# Reading a nanobody interface, edit by edit

The target is an SRPBCC family protein from Actinomycetes.

Target sequence: MATVRVEATISVAAHRVWDAVADVGAVHRRLLPGRVANARIEGDIRILTMPDGSQIRELIVSIDHSLRRMAYTVVEGQRLPLAYHHAAFQVFDDGERCRLVWLTDVLPHAMEAAVRARVERGIAEIAQTLEAGDA

Starting nanobody, numbered sequentially along the chain: EVQLLESGGGLVQPGGSLRLSCAASGFTINSYAMSWVRQAPGKGPEWVSGISAGDDDTYYADSVKGRFTISRDNSKNTLYLQMNSLRAEDTAVYYCAKHSVVGSPGGAYYRGQGTLVTVSS

All structures and outcomes here are computed predictions, with no experimental check.

## Round 1: G50W and D57W

In the binder's CDR2, Gly50 grazes target Pro81 and Asp57 forms a salt bridge with target Arg118. Introduced into the starting design, G50W and D57W produce a large loss in predicted binding.

Both tryptophans reach target Met111, but the salt bridge goes, the pose shifts, and binder Trp47 leaves target Pro108, Ala110 and Met111. The added bulk probably displaces existing packing. The starting design remains the current lead.

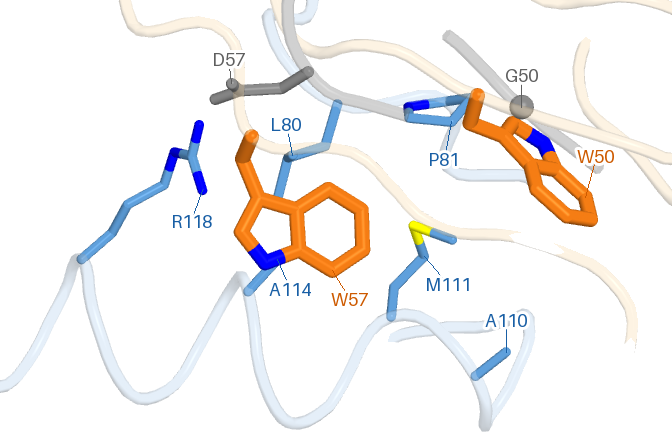
G50W and D57W near target Pro81, Met111 and Arg118, with old side chains gray, new ones orange and target residues blue. Throughout, dashed lines are the polar contacts of just the one model drawn; only those that persist from model to model count as bonds in the text.

## Round 2: S104D and Y109N

In CDR3, Ser104 has no stable contact, while Tyr109 rests on target Ala83. The predicted effect of S104D with Y109N is about neutral, and neither is kept.

Neither new residue holds on to the target, so the contact made by Tyr109 seems dispensable.

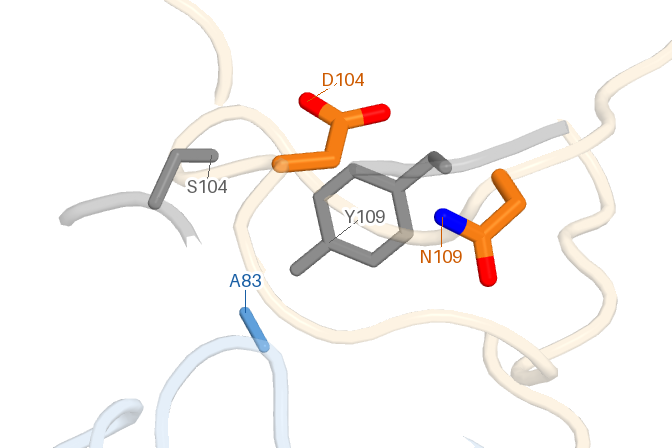
S104D and Y109N, shown with target Ala83.

## Round 3: S52A and V101L

Ser52 in CDR2 brushes the target's Arg79–Pro81 loop, and Val101 in CDR3 packs against target Val74, Gln78 and His85. By the model's account, S52A with V101L likely has little effect on binding, and the current lead stands.

Ala52 stays peripheral, and Leu101 settles on target Val75, apparently trading one patch for a comparable one.

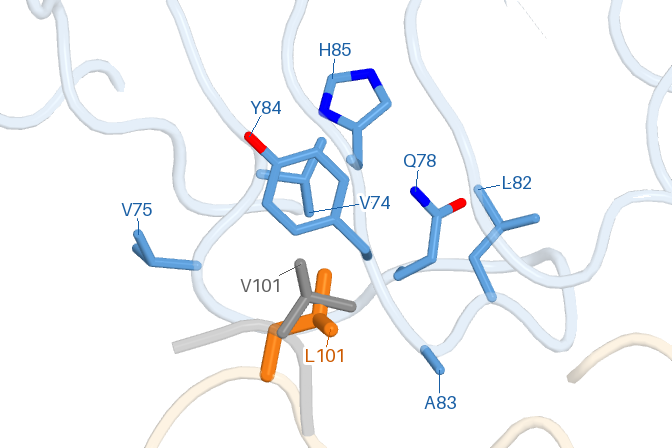
V101L among target Val74, Val75, Gln78 and His85.

## Round 4: G54Y and H99V

Gly54 in CDR2 hardly reaches target Arg79. His99 in CDR3 lies against target Pro81 and Leu82, hydrogen bonding to the latter's backbone. The prediction is that G54Y with H99V strengthens binding, and this variant becomes the current lead.

Tyr54 packs against target Ser54 and Arg79, while Val99 keeps the histidine's packing without its hydrogen bond. The new aromatic surface may explain the gain, though this round cannot separate the edits.

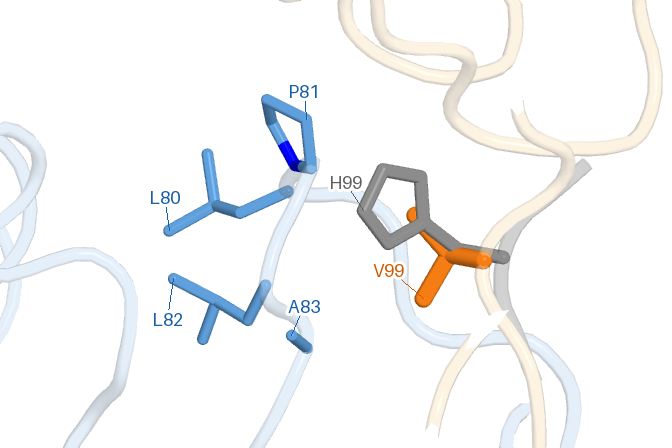
H99V beside target Pro81 and Leu82.

## Round 5: S35D

Ser35 in CDR1 lightly touches target Pro81. Under S35D, predicted affinity goes down, and the edit is dropped.

Asp35 gains no contact, and binder Ala33 loses its packing with target Leu80. A carboxylate is probably costly beside this nonpolar stretch.

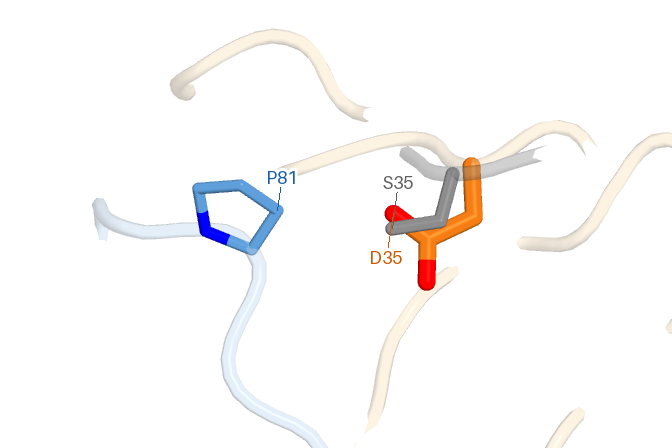
S35D next to target Pro81.

## Round 6: S35Y and V101T

Binder Ser35 still grazes target Pro81, and Val101 now sits on target Val75. Introduced into the current lead, S35Y and V101T produce a gain in predicted binding, and both are carried forward.

Tyr35 covers target Pro81 and Ala83, Thr101 hydrogen bonds to the backbone of target Val75, and binder Trp47 bonds to that of target Pro81. Together these seem to outweigh the losses, which include the salt bridge from binder Asp57 to target Arg118.

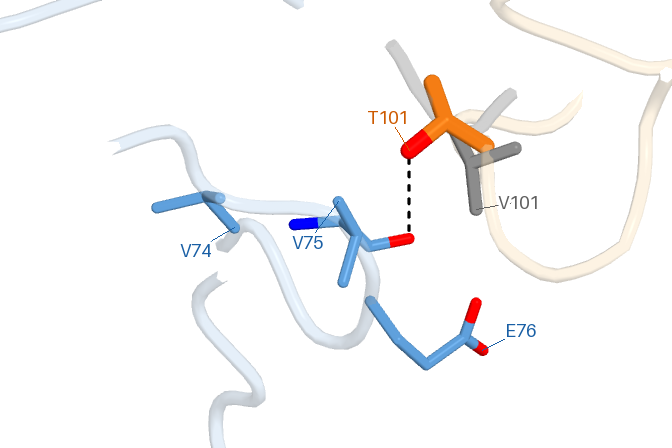
V101T alongside target Val74, Val75 and Glu76.

## Round 7: Y59M

Tyr59 in CDR2 spans target Pro81 and the target's helical Met111 and Ala114. Y59M is computed to be strongly unfavorable and is discarded.

Met59 touches the same residues, while binder Ser100 loses a hydrogen bond to target Glu76. The contacts hardly explain so large a drop; perhaps a rigid ring fits this surface better than a flexible chain.

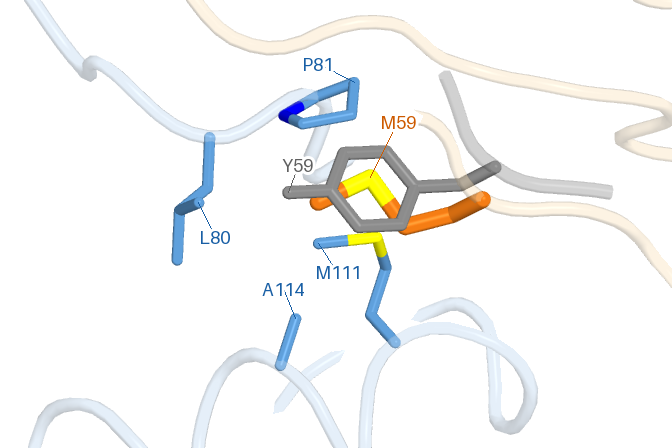
Y59M with target Pro81, Met111 and Ala114.

## Round 8: A53E

Ala53 in CDR2 nestles against target Arg79, their backbones hydrogen bonded. From what the model says, A53E likely diminishes binding greatly, so alanine stays.

The pose shifts, Glu53 only skims target Gly77 and Gln78, and binder Tyr54 leaves target Ser54. New hydrogen bonds elsewhere do not compensate. A long, charged side chain probably cannot fit where the backbones approach so closely.

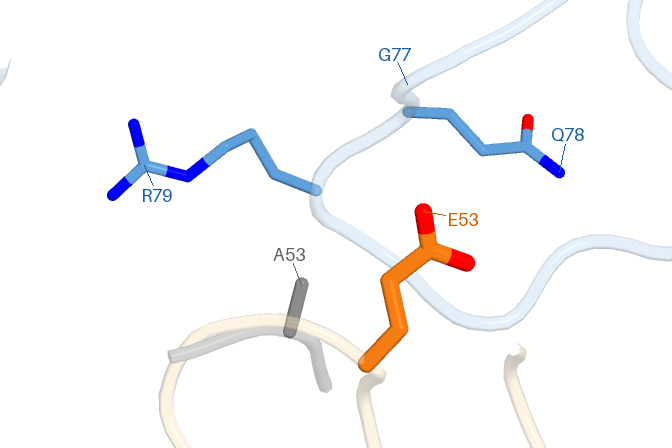
A53E near target Gly77, Gln78 and Arg79.

## Round 9: V102T

Val102 in CDR3 pairs its backbone with target Val75 and leans on target Glu76. V102T is expected to strengthen binding, and it joins the current lead.

Thr102 pairs instead with the backbones of target Val74 and His85 and packs among target Gln78, Leu82, Tyr84 and His85. Its hydroxyl also bonds to the Val74 backbone, as does binder Gly103, although binder Ser100 and Thr101 give up hydrogen bonds. Threonine is close to valine in size, so the hydroxyl plausibly drives this new alignment.

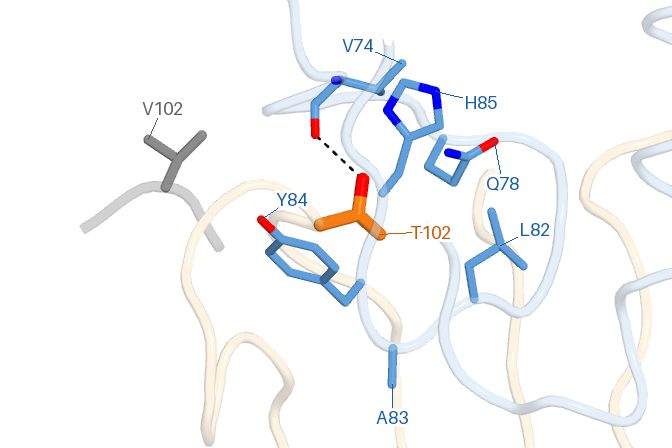
V102T with target Val74, Leu82 and His85, the old binder laid onto the new pose.

## Round 10: Y54E and A108Y

Binder Tyr54 lies on target Ser54 and Arg79, and Ala108 in CDR3 just reaches target Ala83. Under Y54E and A108Y, modelled affinity falls sharply, and neither is kept.

Glu54 touches only target Arg79, without a salt bridge. Tyr108 meets target Tyr84, but binder Thr102 loses its bonds to target Val74. Either the missing ring or a disturbed CDR3 could be responsible.

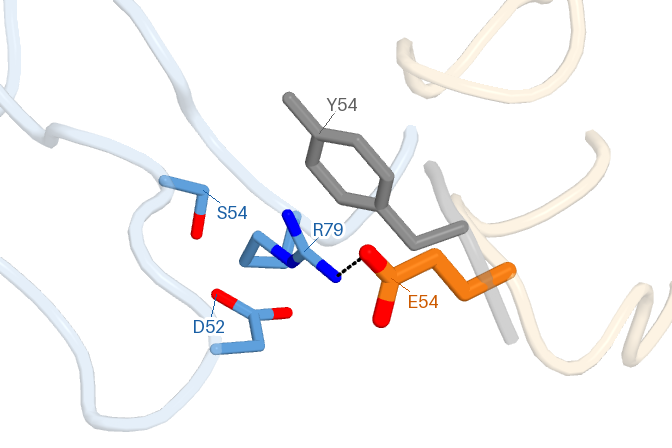
Y54E facing target Asp52, Ser54 and Arg79.

## Round 11: Y35F and Y54N

Binder Tyr35 covers target Pro81 and Ala83, and Tyr54 covers target Ser54 and Arg79. Introduced together, Y35F and Y54N produce a loss in predicted binding and are set aside.

Phe35 preserves the ring's packing, but Asn54 makes only glancing contact. Binder Thr101 also lets go of target Val75. Either edit might be the cause.

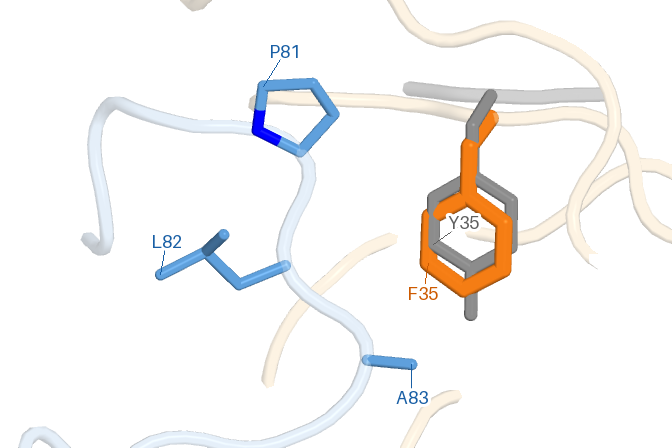
Y35F against target Pro81, Leu82 and Ala83.

## Round 12: Y54N

Here only binder Tyr54, on target Ser54 and Arg79, is edited. The predicted verdict on Y54N is unfavorable, so tyrosine remains.

Asn54 scarcely engages the target, and binder Trp47 and Thr102 lose some packing. This isolates a contribution from Tyr54, probably its broad ring. It could also account for the previous round without any cost from Y35F.

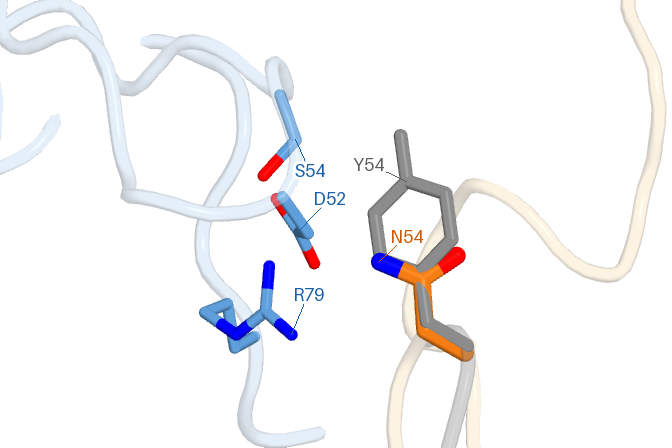
Y54N beside target Asp52, Ser54 and Arg79.

## Round 13: I51M and Y59M

In CDR2, Ile51 brushes target Pro81, while Tyr59 contacts target Leu80, Pro81, Met111 and Ala114. The model indicates that I51M with Y59M likely diminishes binding severely, and the current lead is unchanged.

Met51 adds no contact, Met59 misses target Leu80, and binder Thr102 loses backbone pairing with target Val74. Since Y59M alone was very costly, it is the likelier cause.

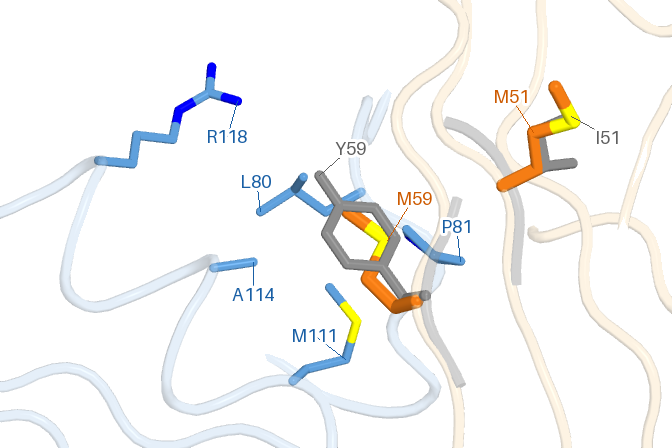
I51M and Y59M around target Leu80, Pro81, Met111 and Ala114.

## Round 14: Y35L and T101L

Binder Tyr35 rests on target Pro81 and Ala83, and Thr101 touches target Val75 and bonds to its backbone. The expectation is that Y35L with T101L weakens binding greatly, and both are dropped.

Leu35 reaches only target Pro81. Leu101 still meets target Val75, now bonding through its own backbone, while binder Thr102 loses its pairing with target Val74. Leucine at 101 seemed tolerated in round 3, so the loss may reflect the missing ring or the changed CDR3 setting.

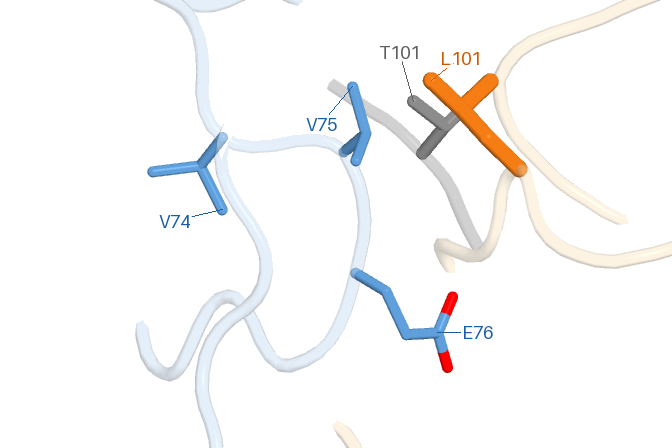
T101L alongside target Val74, Val75 and Glu76.

## Round 15: Y35S and S104L

Binder Tyr35 again starts on target Pro81 and Ala83, and Ser104 skims target Tyr84. Under Y35S and S104L, computed affinity goes down, and the current lead holds.

Ser35 hardly reaches target Pro81, Leu104 finds no lasting partner, and binder Trp47 loses its hold on Pro81. The ring at 35 may help seat this loop, though its effect is not isolated.

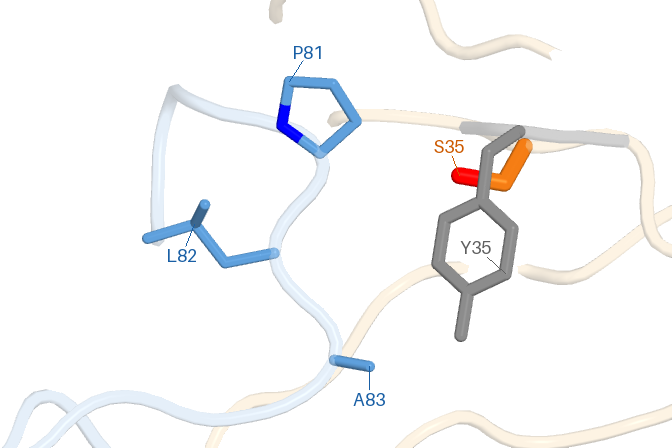
Y35S near target Pro81, Leu82 and Ala83.

## Round 16: A33N and S52Y

Ala33 in CDR1 packs against target Leu80 and Pro81, and Ser52 in CDR2 grazes the same loop. Introduced into the current lead, A33N and S52Y produce a large predicted loss in binding and are rejected.

The variant cannot be placed reliably on the target, so its contacts are unknown. Both residues grow, making crowding a possible cause.

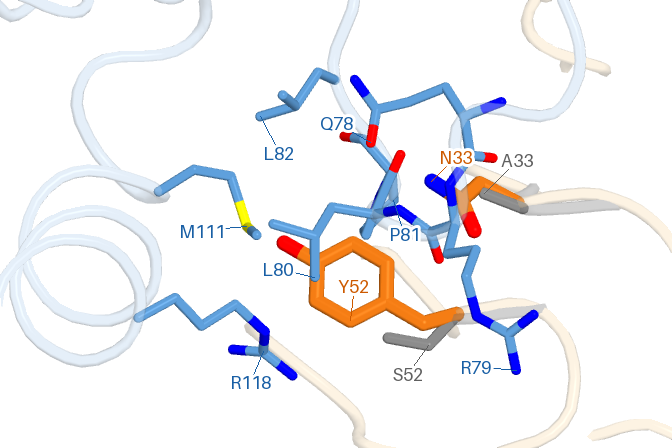
A33N and S52Y near target Arg79, Leu80 and Pro81, the variant laid onto the earlier design's pose.

## Round 17: V99F and T102N

In CDR3, Val99 contacts target Gln78 and Pro81, and Thr102 bonds to the backbones of target Val74 and His85. V99F with T102N is predicted to be unfavorable and is not adopted.

Phe99 spreads onto target Val74, Val75, Leu82 and Ala83, and binder Lys98 gains a salt bridge to target Glu76. However, Asn102 merely brushes target Val75, and binder Gly103 loses its backbone bond. The new contacts apparently cannot replace the backbone pairing.

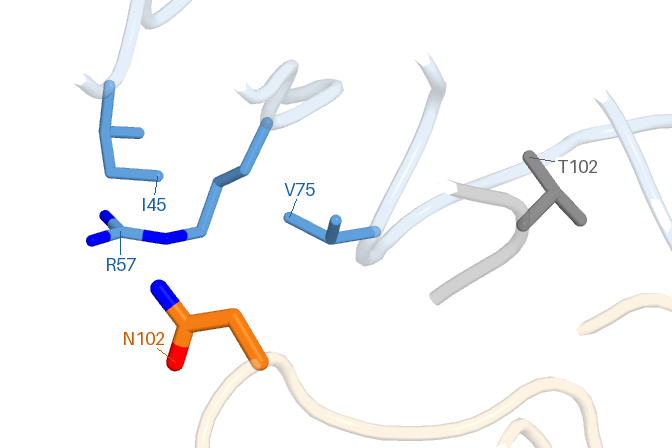
T102N with target Ile45, Arg57 and Val75, the old binder laid onto the new pose.

## What this target wants

The best design comes from round 9 and carries S35Y, G54Y, H99V, V101T and V102T. Its predicted binding is far better than the starting nanobody's, and its interface is modelled with confidence.

Final sequence: EVQLLESGGGLVQPGGSLRLSCAASGFTINSYAMYWVRQAPGKGPEWVSGISAYDDDTYYADSVKGRFTISRDNSKNTLYLQMNSLRAEDTAVYYCAKVSTTGSPGGAYYRGQGTLVTVSS

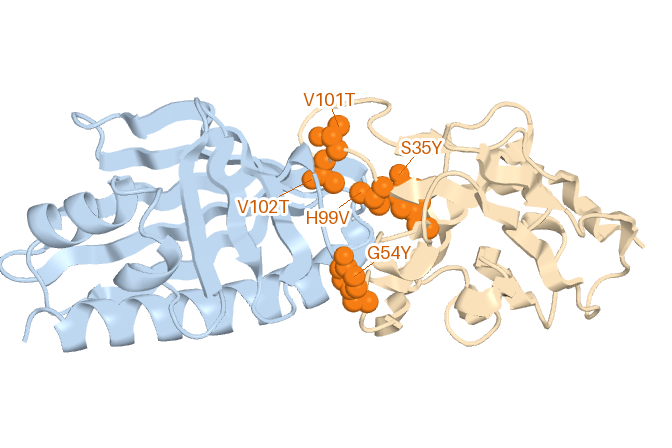
The final complex, with the target pale blue, the binder pale orange and side chains that differ from the start as orange spheres.

The predictions favor a largely nonpolar cradle around target Pro81, built from binder Ala33, Tyr35, framework Trp47, Tyr59 and Val99, with Trp47 and Tyr59 extending to target Met111. Single edits support tyrosine at binder positions 54 and 59, while the case for a ring at 35 rests on paired edits.

They also favor compact residues where backbones meet: binder Ala53 against target Arg79, and Thr101, Thr102 and Gly103 along the target strands bearing Val74, Val75 and His85. The evidence for a hydroxyl is clearest at 102.

On the binder, they argue against acidic residues at 35 and 53, methionine at 59, and enlarging 50 with 57 or 33 with 52. Extra contacts tend not to pay when they disturb the CDR3 backbone pairing.